# A minibinder for an archaeal helix-turn-helix protein

The target was an HTH bat-type domain-containing protein from Candidatus Woesearchaeota, possibly a single domain of it.

Target sequence: MFKTRFDIVHKGCWGSEISKEFPGLSFSAVDCHWTKGNVVHILKVSGDESQFNKVITYLKKRKEVISAEVLSKDDLLFMRVLTEGHKKRKQFSDMFFENGCFPVVPIRFEGGFEKWTLGTSKRKNLTTVYNELKKYHSISIKEITEGKITTALTQKQREAMMYANHFGYFDWPRKKTATEIAKLINVPKTVFLSHLRKAENKILKSFLEKE

The site lay mainly on its C-terminal helices and an adjoining loop, where aromatic and aliphatic side chains mingled with basic ones. The binder had 77 residues.

Starting design: MLNLAQFLALSESEKQEYLKEKRAIIKQYIRLYGANGGPLPGQIPDVEVTEEEAVQLDDAEDQTQRTYAEQVARANQ

Co-folded model of the target and the binder:
Amino acid sequence: MFKTRFDIVHKGCWGSEISKEFPGLSFSAVDCHWTKGNVVHILKVSGDESQFNKVITYLKKRKEVISAEVLSKDDLLFMRVLTEGHKKRKQFSDMFFENGCFPVVPIRFEGGFEKWTLGTSKRKNLTTVYNELKKYHSISIKEITEGKITTALTQKQREAMMYANHFGYFDWPRKKTATEIAKLINVPKTVFLSHLRKAENKILKSFLEKE
Amino acid sequence: MLNLAQFLALSESEKQEYLKEKRAIIKQYIRLYGANGGPLPGQIPDVEVTEEEAVQLDDAEDQTQRTYAEQVARANQ
């Protein structure tokens, strides 16, 4: 398992600007995923609680923000932020997943930067994505490491789940078959499905359990 | 989650409803917690799923979905 950490300036997006607008607050996306050309962030905000309502208003007023929903507001603010994707340009999600990479949370928003981690099974995939990103963005590689990413899902289970979700495998009706997805990501169908079934079972158990 | 034998034992309408509900639950979980698995409670062990069983289940699900699509198309004529 290989991962890279990089900083990127994503002009015109709330993620690059929000940390400068509220320098006393800390911002991280504890999850990020793409759906139908849009981006969803599960945003965690910490710091001066008196500013939380200003953050909510700030996000709701942004042109690119389709919706900003408060999930919880106590000593931390959690929000679901749905952002409109670029209509004419390949999105980061397509670039990552089509090149065998996936984002690793949290994504931090600090100092006017988006601070990303990408994971992959092949080191060369990181180089490919970096070269594509630097064509259009100000990007700085901070680290490339080999290591484990610890979650309740295994690394392969998470990878399969992220591809399946991105390509509409869980839609009714399904947008892409397992055969089509496995071909796109250059993985044997049997291996893809084995990991996916294990991930589905863990999610179903987790979702159906209370507390 | 149903295994292959349990899924194949369902009627056609039961298969369609099971898959629709299963996929809705997974999509709702991803919307709330993300595909990285979010805050999953504790360690959840892997179930035993052979690669062949996983493929056979997927093939059966694809057939069920095709049958549903055909039923919808005929109903709309």

All structures and effects described here were predicted by computation and remain unverified by experiment. Each step modified the reference, meaning the best design so far. Substitutions always refer to the binder, and residues numbered above 100 belong to the target.

## The charged face and the connecting loop

The first step was M1R+K27R+D58A+Q65F. Binder Met1 had touched Glu200, Asn201 and Leu204, Lys27 had paired with Asp171, and Gln65 had hydrogen-bonded to the Arg174 backbone. Asp58 had formed a hydrogen bond to Tyr169 and salt bridges to Arg174 and Arg197. The variant was predicted to bind far less avidly than the reference. Arg27 kept its salt bridge, but Arg1 and Ala58 retained only nonpolar contacts, and Phe65 traded its hydrogen bond for packing on Trp172. The lost polar bonds were a plausible cause.

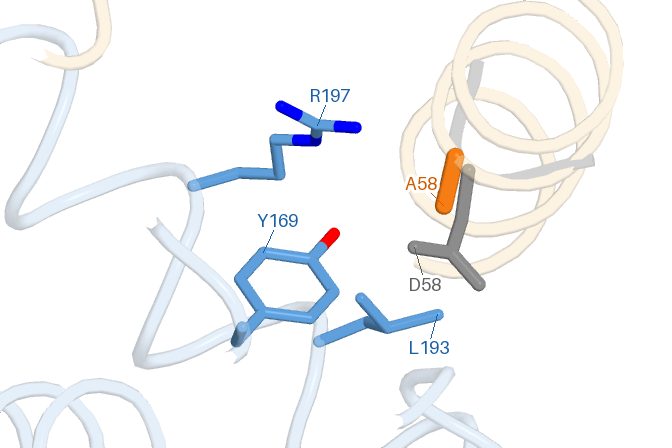
D58A near target Tyr169, Leu193 and Arg197, with the old binder overlaid on the new pose (old side chain gray, new orange, target blue). Here and below, any dashes link polar atoms that lie close in one sampled model; the description keeps to bonds found in a majority of the models.

Next came N36L+G42A+I44F+V47D, in the binder's connecting loop. Asn36 and Gly42 had only grazed the target, Ile44 had rested on Lys202 and Ser206, and Val47 on Asn201. In predicted binding, the variant was on par with the reference and was not kept. Phe44 reached Lys205 and Glu209, while Asp47 bonded to Asn201 and Lys205. Such exposed contacts may have gained little over contact with water.

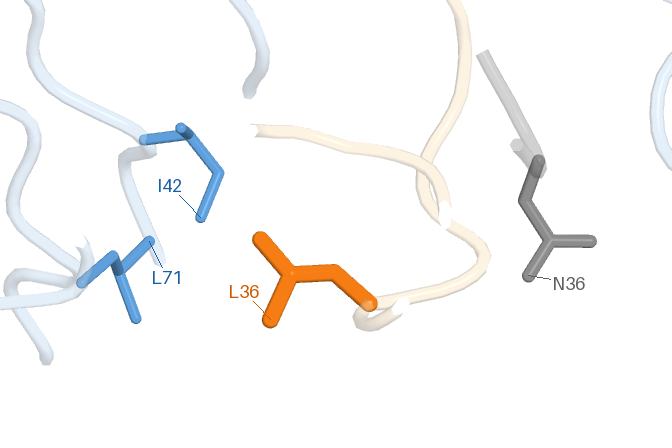
N36L with target Ile42 and Leu71, the old binder overlaid on the new pose.

K22Y+K27Y+V55M+D58I again altered binder Lys27 and Asp58, along with Lys22, which had lain against Leu204 near Arg197, and Val55, which had touched Thr190. The predicted outcome was a greatly destabilized complex. No reliable pose emerged, so new contacts could not be read, although neither Tyr27 nor Ile58 could have supplied the original charges.

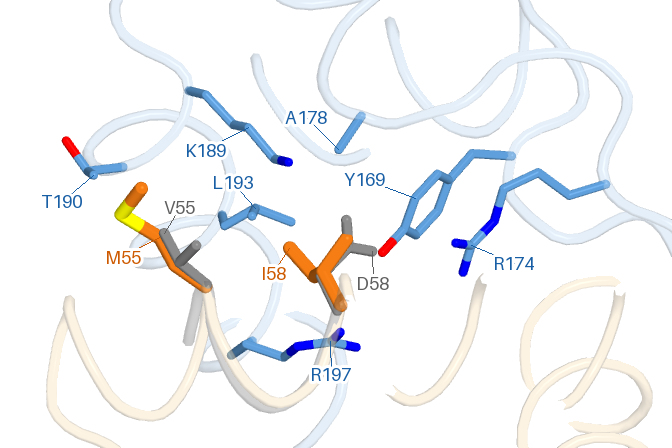
D58I and V55M overlaid on the earlier pose, near target Tyr169, Arg174, Thr190 and Arg197.

K22P+D58N+Q65I replaced the binder's lysine against Leu204, its aspartate between the arginines and its glutamine at the Arg174 backbone. The computed verdict was strongly destabilizing, and the binder's placement was again uncertain. Asparagine lacks aspartate's charge, but proline could also have disrupted the second helix, so no single cause was established.

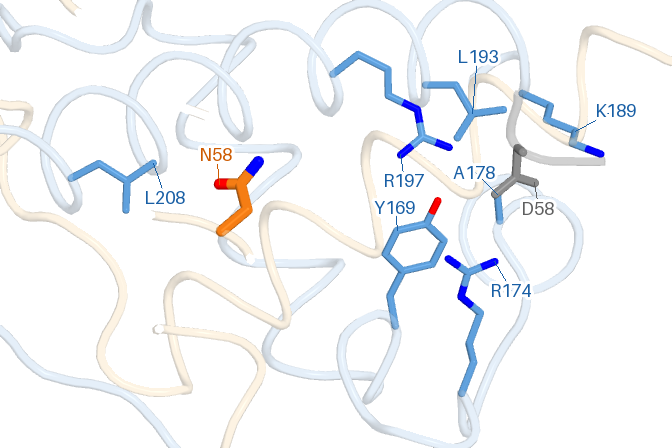
D58N overlaid on the earlier pose, near target Tyr169, Arg174 and Arg197.

## The aromatic patch

In K20D+R23Q+E61R+Y68S, binder Lys20, Arg23 and Tyr68 had all packed against Trp172, and Glu61 had paired with Arg174 and Arg197. The variant was modelled as a far worse binder than the reference. Asp20 and Ser68 made no lasting contact, and Gln23 held only Phe170. Arg61 found Glu200 but brought positive charge close to Arg174. Uncovering the tryptophan and reversing that charge probably both contributed.

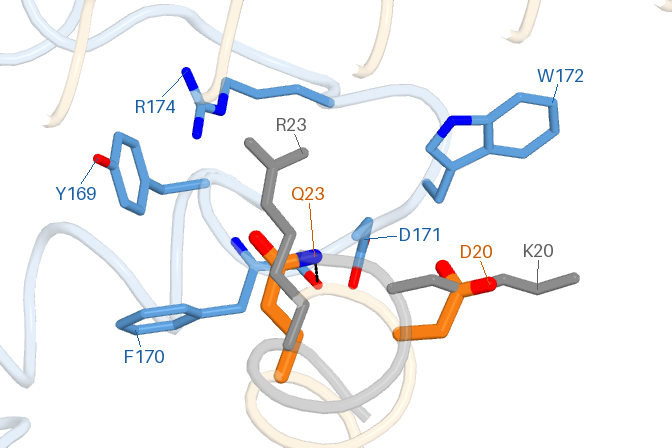
R23Q and K20D beside target Phe170, Asp171 and Trp172.

I25M+I26Y+G42F+E51T followed. Binder Ile25 had touched Leu204 and Phe207, and Ile26 had nestled among Phe170, Glu200, Ile203 and Leu204. Gly42 had brushed Ala152, and Glu51 had met Thr190. This binder was expected to bind less avidly than the reference. Met25 and Thr51 kept their partners and Phe42 found none, while Tyr26 exchanged Leu204 for Met161. Its larger, polar ring may have fitted the hollow poorly.

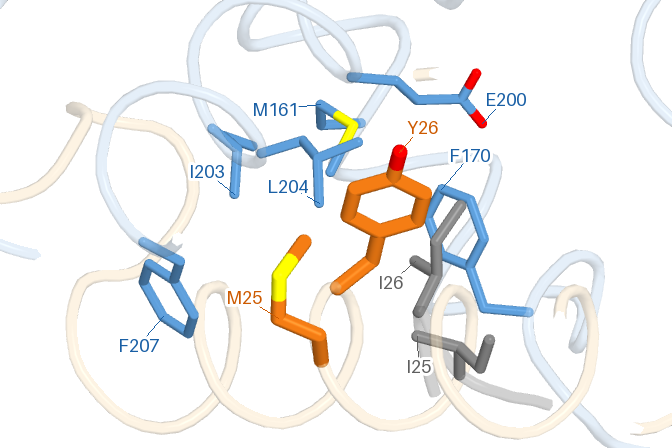
I26Y and I25M among target Met161, Phe170, Ile203, Leu204 and Phe207.

A69L changed a residue of the binder's third helix that had made no stable target contact. It presumably made the binder superior to the reference, and the variant took over that role. Leu69 reached Pro173. Since this was the only substitution, the gain likely came from the longer side chain covering the proline's nonpolar ring.

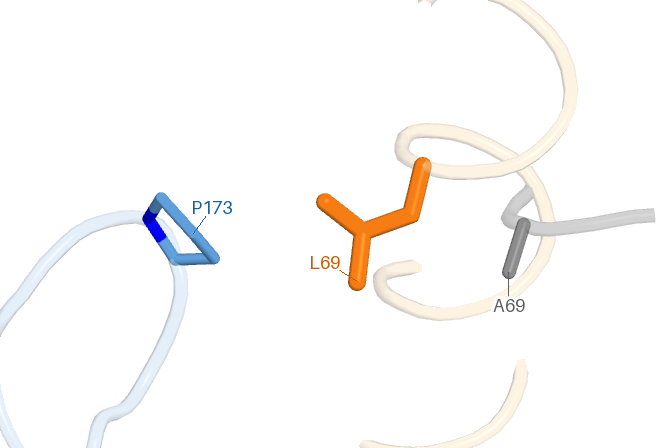
A69L beside target Pro173.

## The loop's edge and the third helix

In the new reference, binder Asn36 had hydrogen-bonded to the Pro103 backbone and touched Val104, Val105 and Met162. N36G left the predicted stability of the complex essentially unchanged and was not retained. Gly36 bonded through its backbone to Arg158 instead, perhaps compensating for the missing side chain.

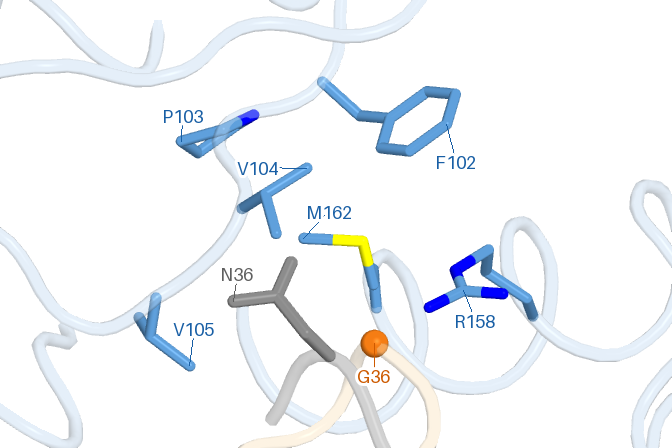
N36G near target Pro103, Val104, Val105, Arg158 and Met162.

A54V+V55E+Q65E+Y68W ran along the third helix. Binder Ala54 had touched Leu193, Val55 Thr190, and Tyr68 Trp172, while Gln65 had met Pro173 and Arg174. The computed verdict was stabilizing, and this became the reference. Val54 added Arg197, Trp68 spanned Trp172 and Pro173, and both glutamates preserved the earlier contacts. Broader packing and extra negative charge on a basic surface may have outweighed the loss of salt bridges from binder Asp59 to Lys189 and Glu61 to Arg197.

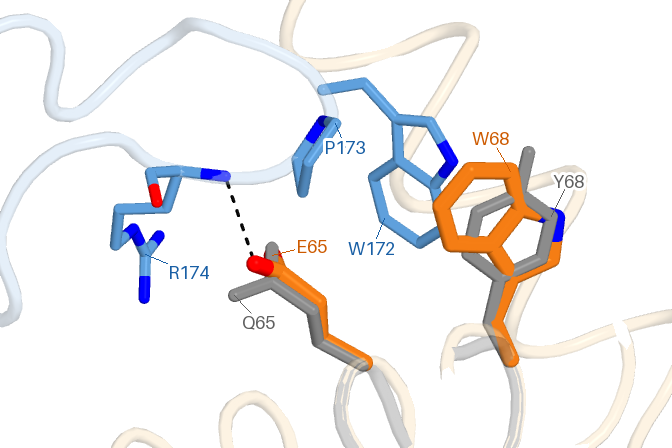
Q65E and Y68W at target Trp172, Pro173 and Arg174, the old binder overlaid on the new pose.

In K20M+A35P+E65T, binder Lys20 had lain on Trp172, Ala35 on Met162, and Glu65 had bonded to the Arg174 backbone. The variant was predicted to be a worse binder than the reference. The pose moved, with Met20 reaching target Val30 and Phe78. Pro35 still touched Met162, but Thr65 lost the hydrogen bond and Trp68 left Pro173. The new contacts apparently did not repay these losses.

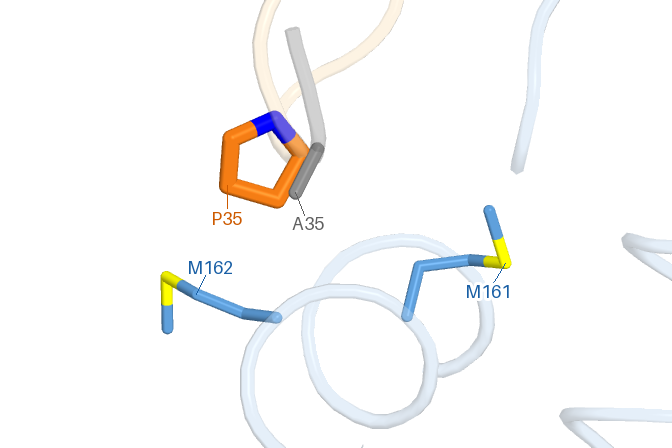
A35P near target Met161 and Met162, the old binder overlaid on the new pose.

G34D replaced a binder glycine that had only skimmed target Val30. The binder was expected to bind less avidly than the reference. Asp34 formed a salt bridge with target Lys44 and touched Pro106, but the pose shifted, parting binder Ala35 from Met162 and Leu40 from Ala152. The loop may have needed glycine's small size or conformational freedom.

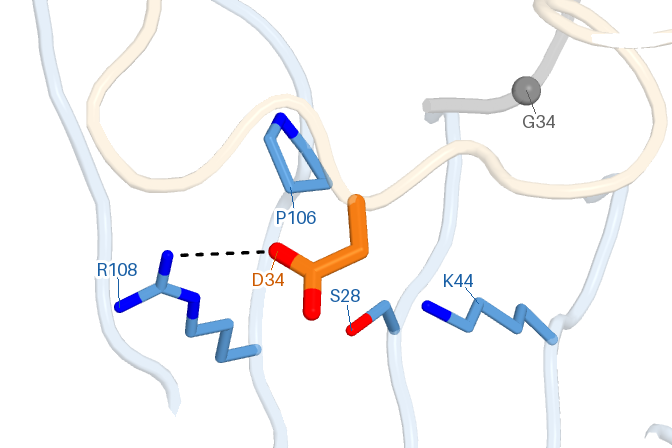
G34D near target Lys44, Pro106 and Arg108, the old binder overlaid on the new pose.

## The tryptophan loop and the target's last helix

L19V+E65R+L69D altered binder Leu19 on Trp172, Glu65 at Arg174 and Leu69 on Pro173. In predicted binding, the result was inferior to the reference. Val19 kept its contact, and Arg65 and Asp69 found hydrogen bonds to Asp171 and Trp172, respectively. However, Arg65 lay near the like-charged Arg174, and Asp69 no longer covered Pro173, both likely costs.

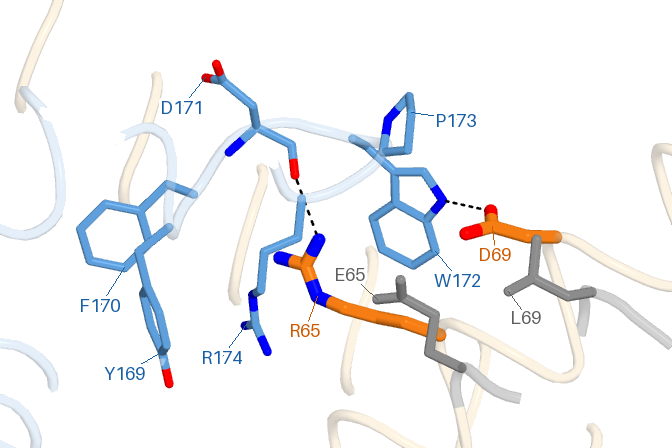
E65R and L69D beside target Asp171, Trp172, Pro173 and Arg174.

L2M+Y29L+R31K+E51D came next. Binder Leu2 had bonded through its backbone to Arg197, Tyr29 had touched Ile203, Arg31 had hardly met the target, and Glu51 had rested on Thr190. The modelled complex was about as stable as before, and the reference stood. Met2 and Asp51 preserved their contacts, Lys31 stayed clear, and Leu29 touched Ile203 and Phe207, suggesting tolerant positions.

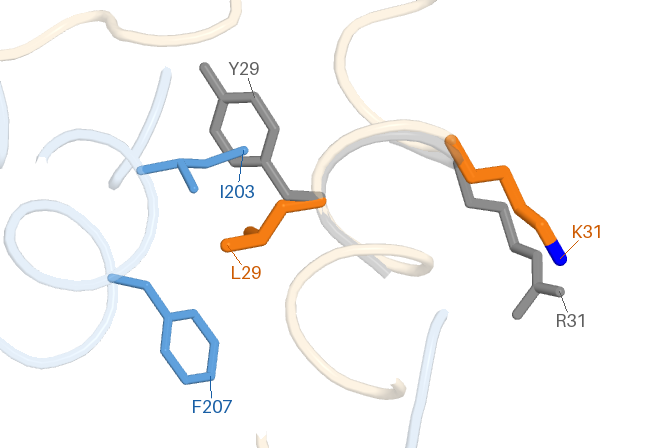
Y29L and R31K with target Ile203 and Phe207, the old binder overlaid on the new pose.

In V47L+L57F+E65D, binder Val47 had touched Lys198 and Asn201, Leu57 Arg197, and Glu65 Pro173 and Arg174. The predicted verdict was stabilizing, and the variant became the reference. Leu47 kept Asn201, Phe57 lay against Arg197, and Asp65 touched Trp172 while retaining the bond to the Arg174 backbone. An aromatic ring can pair favorably with arginine, but the similar contacts left the source of the gain unclear.

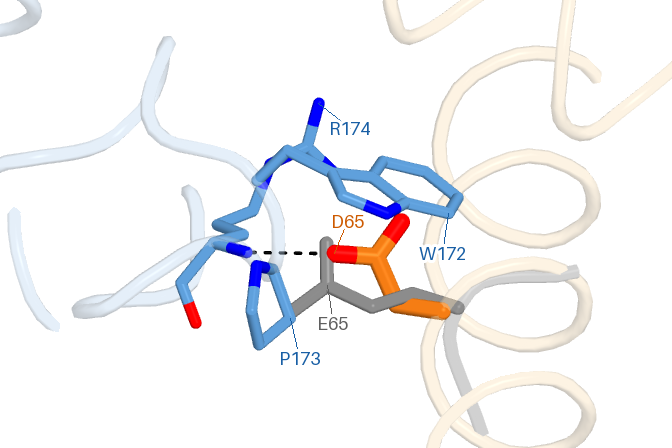
E65D at target Trp172, Pro173 and Arg174, the old binder overlaid on the new pose.

Y29H replaced the binder tyrosine resting on Ile203. The variant was predicted to be about as good a binder as the reference and was not adopted. His29 kept the contact, which apparently did not depend on tyrosine.

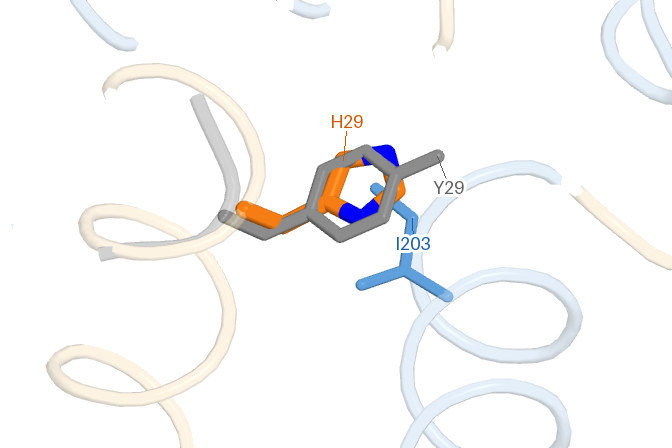
Y29H beside target Ile203.

## What the target wants from a binder

The best design carried V47L+A54V+V55E+L57F+Q65D+Y68W+A69L. Its interface was modelled with confidence, and its predicted binding far surpassed that of the starting design.

Final design: MLNLAQFLALSESEKQEYLKEKRAIIKQYIRLYGANGGPLPGQIPDLEVTEEEVEQFDDAEDQTDRTWLEQVARANQ

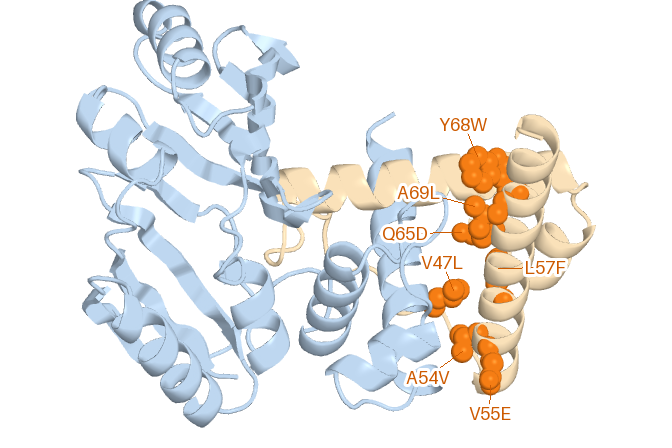
The final complex, with the target pale blue, the binder pale orange and side chains that differ from the start as orange spheres.

The predictions favored covering Trp172 and Pro173 with binder Leu19, Lys20, Arg23, Trp68 and Leu69, of which only Leu69 was tested alone. They also favored acids around Arg174, at binder positions 58, 61, 62 and 65. Every variant lacking Asp58 fared far worse, though each carried other substitutions. Along the target's last helix, the preferred design placed Ile25 on Leu204 and Phe207, Ile26 between Glu200 and Phe170, and Val54 and Phe57 on Arg197.

Binder positions 29 and 36 appeared permissive. The predictions argued against aspartate in place of Gly34 and, less directly, against positive charge at 61 or 65, tyrosine at 26, and small polar residues at 68 or 69.